# Fitting a minibinder to an ANTAR domain-containing protein

The target is an ANTAR domain-containing protein from Eubacterium, and the sequence here may cover only one domain of it.

Target sequence: MSGIIVAFPKAQDGTAIKNLLVRNGYDVVSSCTTGAQAINLADNLGEGIIISGYRLPDMLYTGILENVEGRFEMLLVASKQRLLEDETGIAMLEMPIKVRDFLNSIEMMENNLFERTRKKKRKPGQRTKEEQAVINQAKEVLMDKNNMSENEAHRYIQKSAMDSGRTMVETAEMILAIMYKE

The binder is a helical minibinder of 92 residues.

Starting design: GAELERLEDEARRLHAEVLRLVLEKLDRNTEEERRAARDFLNIDRELFLFKFAVENGEADELSEEEVRQRIIRILRRLIRASRAALRVLRAN

Folding the sequences together gives this model.
Amino acid sequence: MSGIIVAFPKAQDGTAIKNLLVRNGYDVVSSCTTGAQAINLADNLGEGIIISGYRLPDMLYTGILENVEGRFEMLLVASKQRLLEDETGIAMLEMPIKVRDFLNSIEMMENNLFERTRKKKRKPGQRTKEEQAVINQAKEVLMDKNNMSENEAHRYIQKSAMDSGRTMVETAEMILAIMYKE
Amino acid sequence: GAELERLEDEARRLHAEVLRLVLEKLDRNTEEERRAARDFLNIDRELFLFKFAVENGEADELSEEEVRQRIIRILRRLIRASRAALRVLRAN
Repeated sequence: MSGIIVAFPKAQDGTAIKNLLVRNGYDVVSSCTTGAQAINLADNLGEGIIISGYRLPDMLYTGILENVEGRFEMLLVASKQRLLEDETGIAMLEMPIKVRDFLNSIEMMENNLFERTRKKKRKPGQRTKEEQAVINQAKEVLMDKNNMSENEAHRYIQKSAMDSGRTMVETAEMILAIMYKE
Repeated sequence: GAELERLEDEARRLHAEVLRLVLEKLDRNTEEERRAARDFLNIDRELFLFKFAVENGEADELSEEEVRQRIIRILRRLIRASRAALRVLRAN
């Protein structure tokens, strides 16, 4: 039931991938042509799978990865030369796409998401009361001293956490350590 | 295009490193380290708020090129502040 985001600079490439997925039973699929669109879709979905080309008009796949790491499984689809340049270690598939390899990768990613979800269900309330208080304190500092709304403060902490590969709590601790003093 | 992408990639990499170093010391950060990190955070928030306003239609008087150029200018300031913060954080 996880959503799939398809991000390719040429809309026809994204549409082809989307159609392949739909034919094979994946009915929650969104296609986009920029990394910013992919990140916005990912924020709306919360978790899922992103299938990306190497370069989008506004960023490389690494830009998307940095903003969604921890919540999304990601597949890079590119030429062999571009794949050899990858240092992130995410799943990769060489163009032209072999359908069986592609579907196997998607199944693997769904399994990885399932395992992550099982851990989440086994640990309801992933934050302790103390951790949520730290996040709330950071929001209050951003709202009081920086003229942000609560929504803006929440989204800022979230974006900062995603950019750095850290949890919301760790990011909130950094903000308090730096900005709360005095 | 390519300049914006390069600057955004660099800013994200530096952001992660600043945050990592701040978190390693947390309570043990010196006042100099905190000031350098605050300068970085102030610019990072400025960029975030500008992008958020653009997404919410609160900068409609700006053309797409004007938005792009402003983001580039803020990113350059952000990268400079990030590097300055890293110099301070790594020196201690």

The site is mostly helical. The binder's first helix lies along target Ser160, Asp163, Ser164 and Met174. Its second helix runs from target Ile178 and Met179 across Tyr156 to Met148 and Glu152.

All structures and outcomes here are computed, and none has been confirmed by experiment. Each candidate makes one change to the best design so far and is compared with it.

## The central faces of the two helices

Binder Arg12, in the first helix, rests against target Asp163. Could changing arginine 12 to glutamate cost the binder some of its grip?

Result: Yes, the predicted grip loosens, and arginine stays. The candidate cannot be placed reliably on the target, so its contacts are unknown. Repulsion between the new negative charge and target Asp163 is a plausible cause.

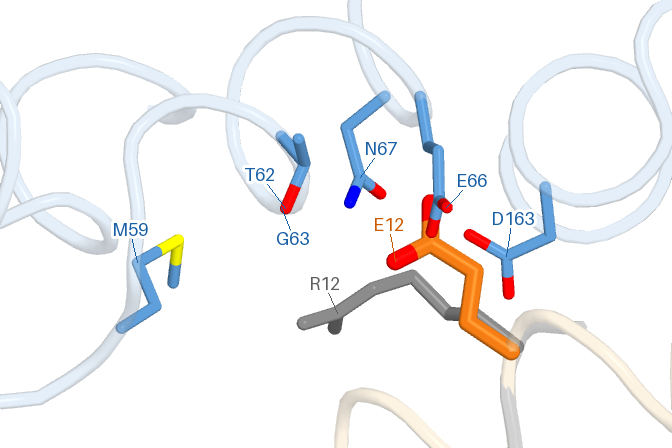
Arginine 12 (gray) to glutamate (orange), overlaid on the earlier design's pose, with target residues including Glu66, Asn67 and Asp163 in blue. Each close-up shows one of several predicted models, with close polar atoms joined by dashes; the discussion ignores those that don't recur across predictions.

Binder Phe48, in the second helix, sits among target Met148, Glu152, Arg155 and Tyr156. Should you expect phenylalanine 48 to valine to boost binding?

Result: No, a decline is predicted, and phenylalanine is kept. No dependable bound arrangement emerges, but a short, branched valine probably cannot span the surface that the ring covers.

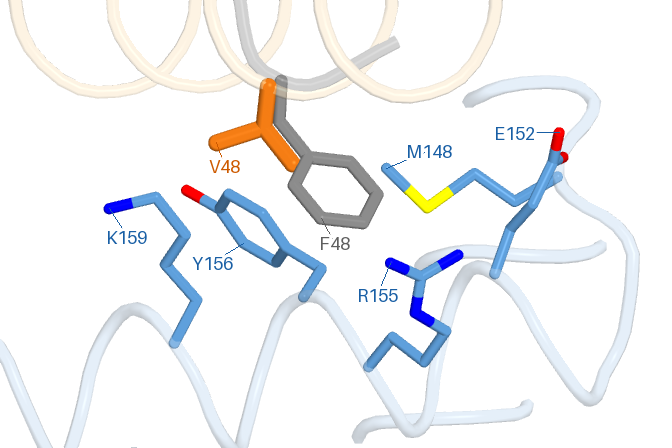
Phenylalanine 48 to valine, with target Met148, Glu152, Arg155, Tyr156 and Lys159.

Binder Leu19, in the first helix, touches target Ser164, Arg166 and Met174. What would you expect from changing leucine 19 to valine?

Result: Expect much stronger binding, according to the prediction. This candidate becomes the best design so far. Val19 touches only target Ser164, but binder Arg12 gains a salt bridge to target Asp163, binder His15 a hydrogen bond to target Ser160, and binder Leu26 a contact with target Ala177. The smaller side chain may let the whole helix settle more snugly.

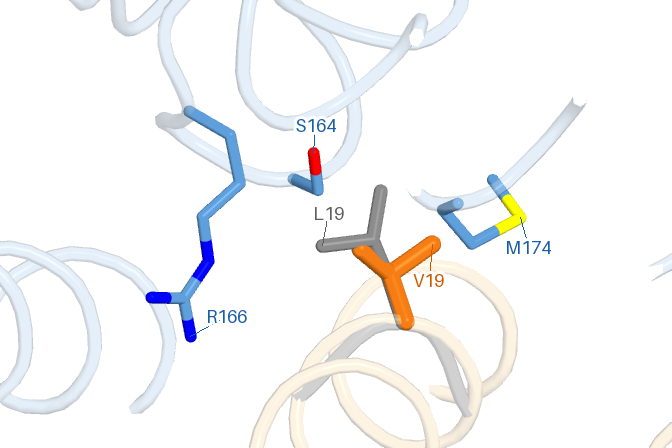
Leucine 19 to valine, with the earlier binder overlaid on the new pose beside target Ser164, Arg166 and Met174.

One turn along, binder Leu23 now meets target Met108, Arg166, Glu170 and Met174. Is it correct to say that changing leucine 23 to glutamine improves on the best design so far?

Result: No, it is predicted to underperform by a wide margin, so leucine remains. Gln23 keeps those contacts except Met108, and hydrogen bonds to target Arg166 and the backbone of Glu170. Binder Val19 picks up target Met174, while binder Ala16 loses target Ser164. The new bonds probably fail to repay the cost of taking a polar amide out of water.

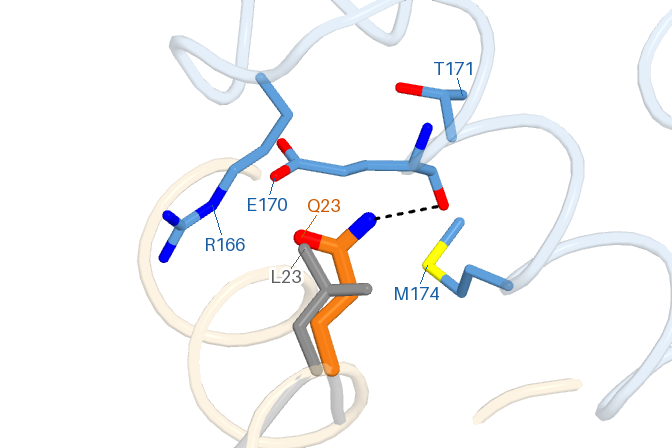
Leucine 23 to glutamine, with the earlier binder overlaid on the new pose beside target Arg166, Glu170, Thr171 and Met174.

Binder Phe48 now reaches target Lys159 as well as Met148, Glu152, Arg155 and Tyr156. Could phenylalanine 48 to leucine weaken the binder's hold?

Result: Yes, the modelled hold weakens, and the change is dropped. Leu48 touches only target Tyr156. Farther off, binder Asp9 and Arg12 part from target Lys98, and binder Ala16 from target Ser164. Since valine also falls short, this position seems to need the ring's breadth as well as its hydrophobicity.

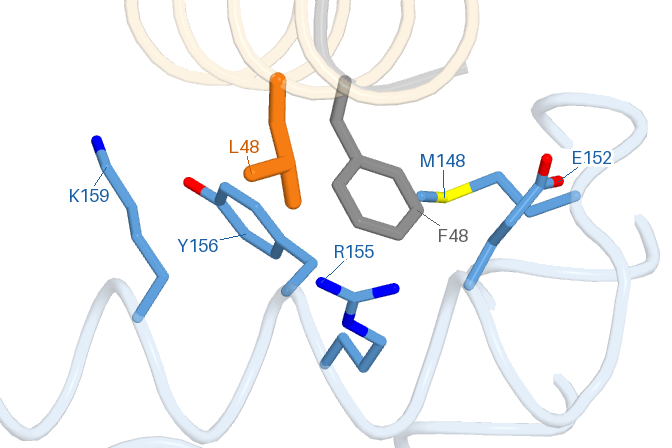
Phenylalanine 48 to leucine, with target Met148, Glu152, Arg155, Tyr156 and Lys159.

## The loop and the patch around target Ile178

Binder Asn29, in the loop between the first two helices, has no lasting contact with the target. Should you expect asparagine 29 to leucine to boost binding?

Result: Yes, a boost is predicted, and Leu29 is carried forward with Val19. It lies against target Ala177, which binder Leu26 largely gives up, and binder Arg34 gains a hydrogen bond to that alanine's backbone. A nonpolar side chain here likely helps seat the loop.

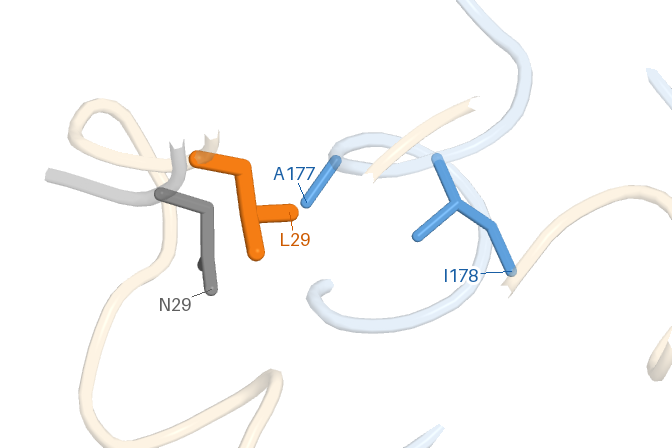
Asparagine 29 to leucine, with target Ala177 and Ile178.

Binder Ala37, in the second helix, leans on target Ile178. What would you expect from alanine 37 to serine?

Result: Expect roughly unchanged binding in the model, so alanine stays. Ser37 still touches target Ile178, and binder Arg45 gains contact with target Met179. Serine is apparently small enough to fit the same space.

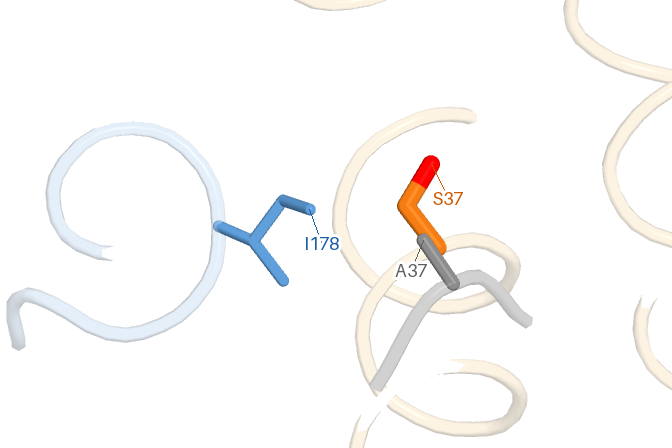
Alanine 37 to serine, with target Ile178.

Binder Leu26, in the loop, now only grazes target Glu173 and Ala177. Is it correct to say that leucine 26 to methionine gives a stronger binder?

Result: No, predicted performance is on par, and leucine is retained. Met26 makes fuller contact with both target residues, but the cost of fixing a flexible side chain in place may offset that gain.

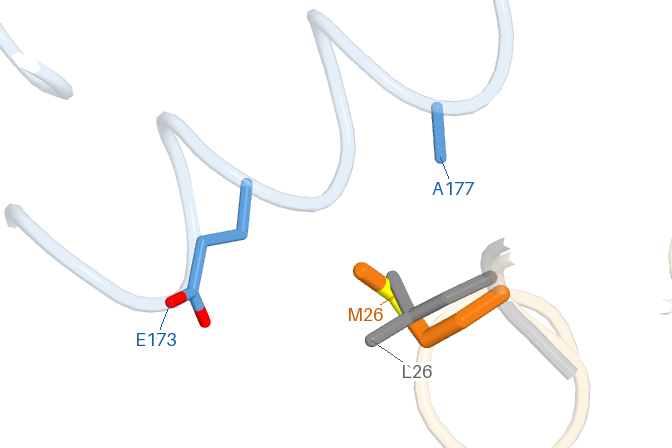
Leucine 26 to methionine, with target Glu173 and Ala177.

## The second helix at target Tyr156

Binder Arg45 lies against target Leu142, Asn146 and Tyr156, and hydrogen bonds to that asparagine. Could arginine 45 to isoleucine cost the binder some grip?

Result: No, the computed grip tightens, and Ile45 joins Val19 and Leu29 in the best design so far. It contacts target Asn146, Met148 and Tyr156, while binder Asn42 takes over the hydrogen bonding to target Asn146. A compact hydrophobic side chain probably suits this largely nonpolar patch better than a long, charged one.

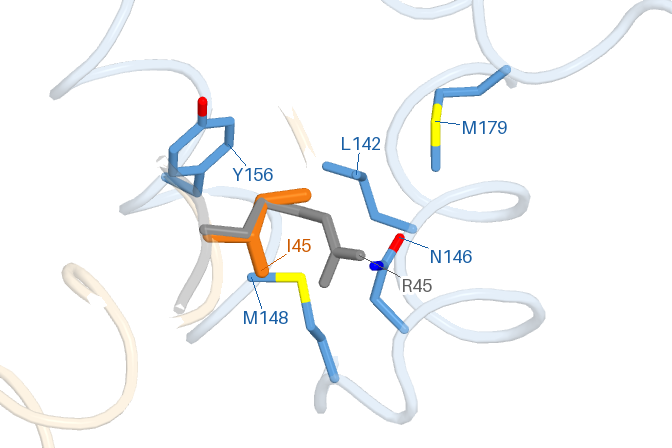
Arginine 45 to isoleucine, with target Leu142, Asn146, Met148, Tyr156 and Met179.

Next door, binder Asp44 touches and hydrogen bonds to target Tyr156, and forms a salt bridge with target Lys159. Should you expect aspartate 44 to serine to strengthen binding?

Result: No, little difference is predicted, and aspartate stays. Ser44 keeps the contact and the hydrogen bond with target Tyr156 but loses the salt bridge, which suggests that this charge pair adds little.

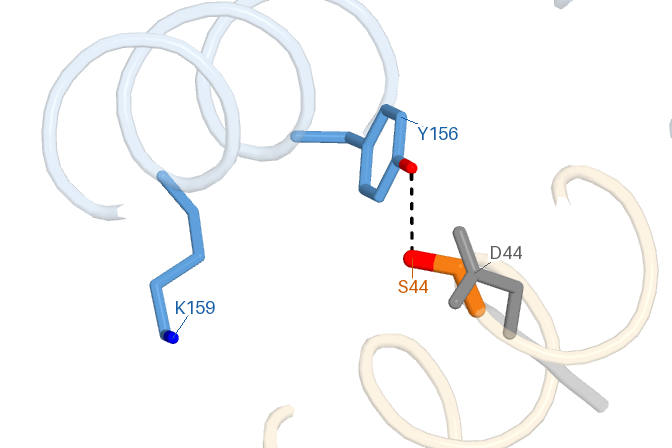
Aspartate 44 to serine, with target Tyr156 and Lys159.

## The polar rim and its surroundings

Binder Arg13, in the first helix, just brushes target Arg100. What would you expect from arginine 13 to methionine?

Result: Expect about the same modelled binding, so the change is set aside. Met13 rests on target Arg100 and removes a like charge, but any earlier repulsion may already have been softened by water.

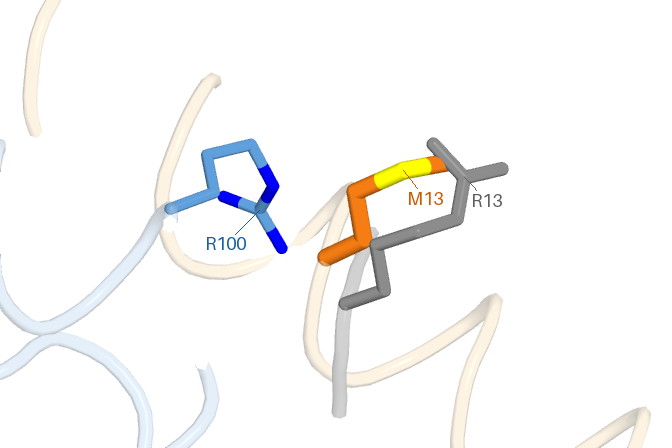
Arginine 13 to methionine, with target Arg100.

Binder Phe52, in the second helix, lies against target Glu152. Is it fair to say that phenylalanine 52 to glutamate improves on the best design so far?

Result: No, the two are predicted to be level, and phenylalanine remains. Glu52 gives up target Glu152 for a salt bridge with target Arg155, seemingly an even trade.

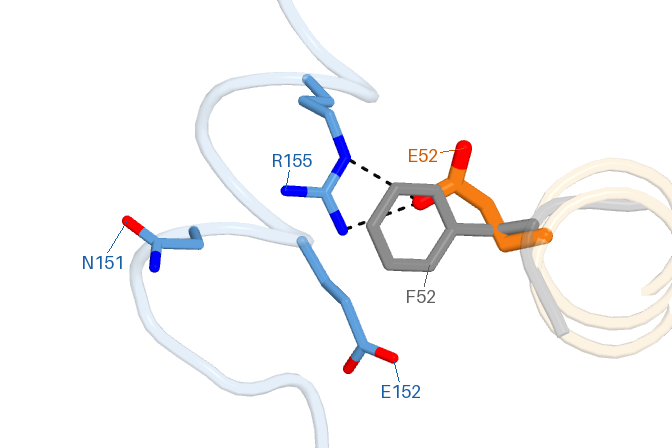
Phenylalanine 52 to glutamate, with target Asn151, Glu152 and Arg155.

Binder Glu31, early in the second helix, has no regular partner on the target. Could glutamate 31 to aspartate loosen the binder's grip?

Result: No, the predicted grip stays as before, and glutamate is kept. Asp31 carries the same charge and also lacks a partner, so the interface probably feels little difference.

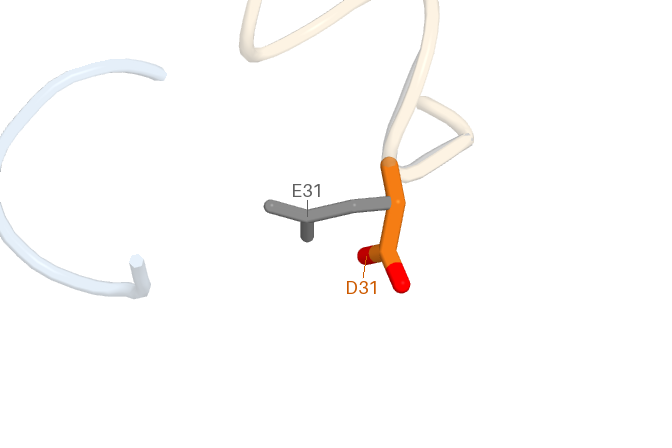
Glutamate 31 to aspartate, with the earlier binder overlaid on the new pose and no target residue near enough to draw.

Binder Arg20, in the first helix, makes only glancing contact with target Arg166. Should you expect arginine 20 to aspartate to boost binding?

Result: No, computed binding holds steady, and arginine stays. Asp20 forms a salt bridge with target Arg166 and binder Phe52 reaches target Arg155, but binder Ala16 loses target Ser164. The gains and the loss may cancel.

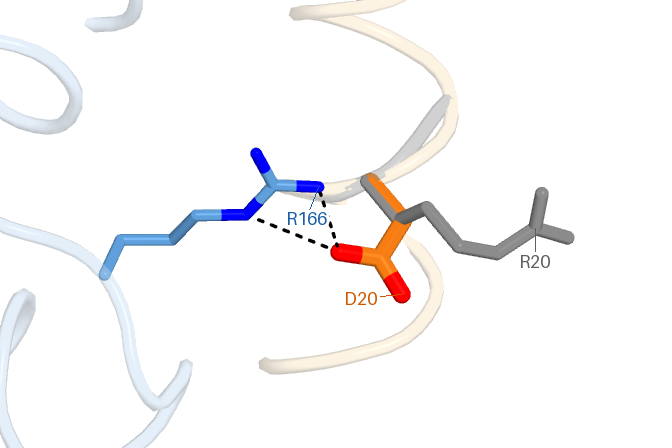
Arginine 20 to aspartate, with the earlier binder overlaid on the new pose beside target Arg166.

Binder Glu8, in the first helix, makes no consistent contact with the target. What would you expect from glutamate 8 to leucine?

Result: Expect similar binding in the prediction, and the change is not carried forward. Leu8 finds no steady partner either, although binder Phe52 gains target Arg155. Added hydrophobicity presumably helps only where there is a surface to cover.

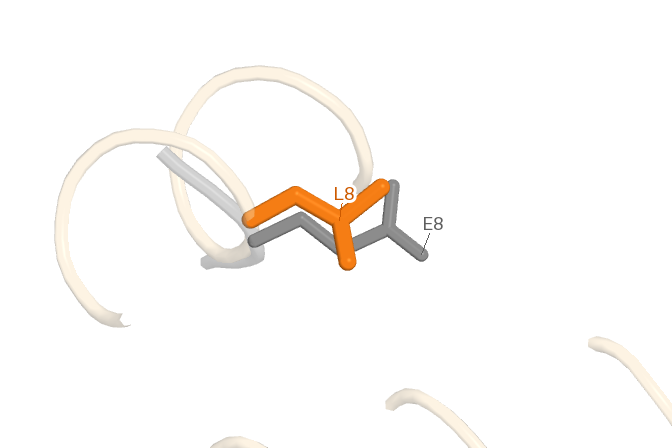
Glutamate 8 to leucine, with no target residue near enough to draw.

Binder Asn42, in the second helix, hydrogen bonds to target Asn146. Is it correct to say that asparagine 42 to aspartate makes a better binder?

Result: No, modelled performance is on par, so asparagine remains. Asp42 preserves the bond, likely because either side chain can accept it. Binder Arg38 trades its hydrogen bond to the backbone of target Ile178 for packing against that residue, and binder Leu41 loses target Met174.

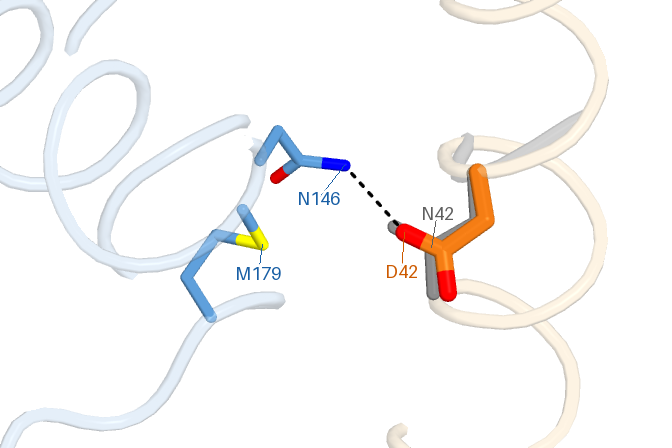
Asparagine 42 to aspartate, with target Asn146 and Met179.

Binder Asp9, in the first helix, now scarcely reaches target Lys98. Could aspartate 9 to isoleucine cost the binder some of its hold?

Result: No, the computed hold is much the same, and aspartate is kept. Ile9 has no stable target contact, suggesting that the loose charge pairing contributes little.

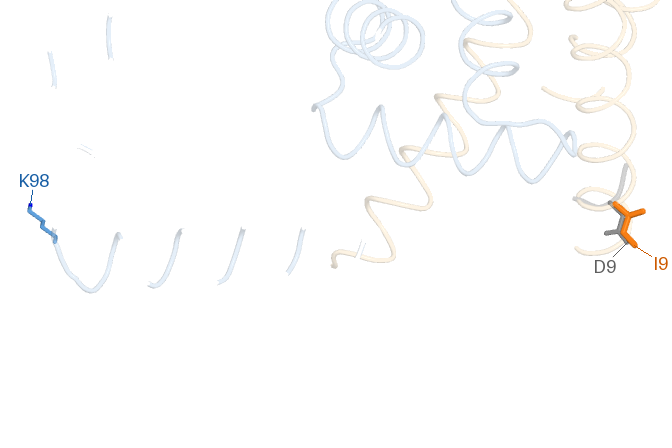
Aspartate 9 to isoleucine, with target Lys98.

Binder Asp9 therefore still sits at the edge of target Lys98's reach. Should you expect aspartate 9 to tyrosine to improve binding?

Result: No, the prediction hardly moves, and aspartate stays. Tyr9 lies against target Arg100 and hydrogen bonds to it, but this peripheral contact may be too exposed to add much.

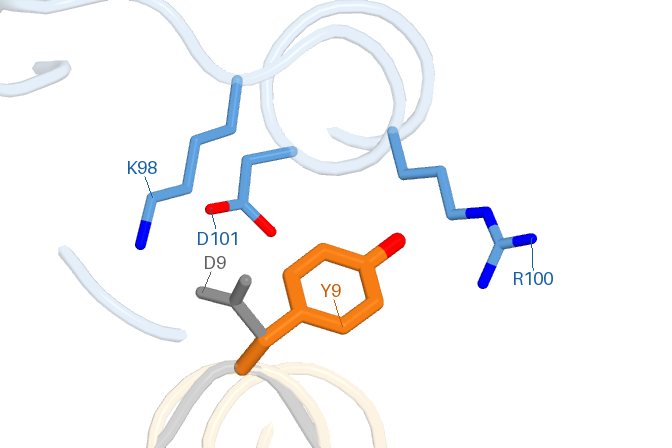
Aspartate 9 to tyrosine, with the earlier binder overlaid on the new pose beside target Lys98, Arg100 and Asp101.

## The whole interface

The best design overall combines leucine 19 to valine, asparagine 29 to leucine and arginine 45 to isoleucine. It is predicted to bind far better than the starting design, and its interface is modelled with confidence.

Final design: GAELERLEDEARRLHAEVVRLVLEKLDRLTEEERRAARDFLNIDIELFLFKFAVENGEADELSEEEVRQRIIRILRRLIRASRAALRVLRAN

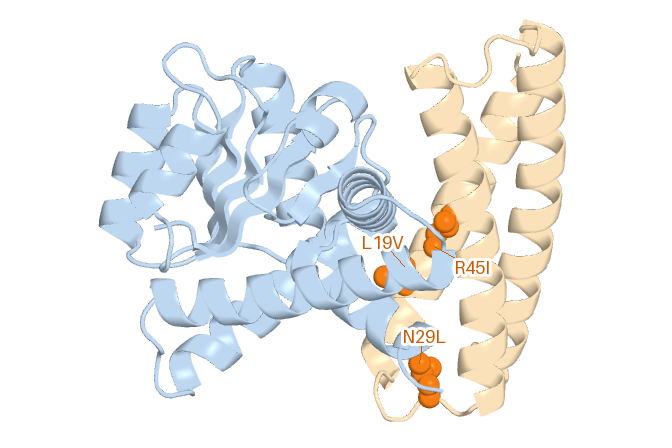
The whole final complex, with the target pale blue, the binder pale orange and the side chains that differ from the start as orange spheres.

The predictions favor hydrophobic side chains sized to their place. On the binder, that means a small valine at 19 by target Ser164, leucine at 23 by target Met174, leucine at 29 on target Ala177, and isoleucine at 45 with a broad aromatic ring at 48 over target Met148 and Tyr156. They also favor arginine over glutamate at binder position 12, beside target Asp163. Binder His15, Val22, Arg34, Arg38, Leu41 and Leu49 contact the target too, though no candidate tests them.

The predictions disfavor glutamate at binder position 12, the bulkier leucine at 19, a polar amide at 23 and smaller aliphatic side chains at 48. They tolerate serine at 37 or 44 and varied changes around the rim, where new salt bridges and hydrogen bonds bring no clear gain. What they reward most is a close, uncrowded nonpolar fit across the site.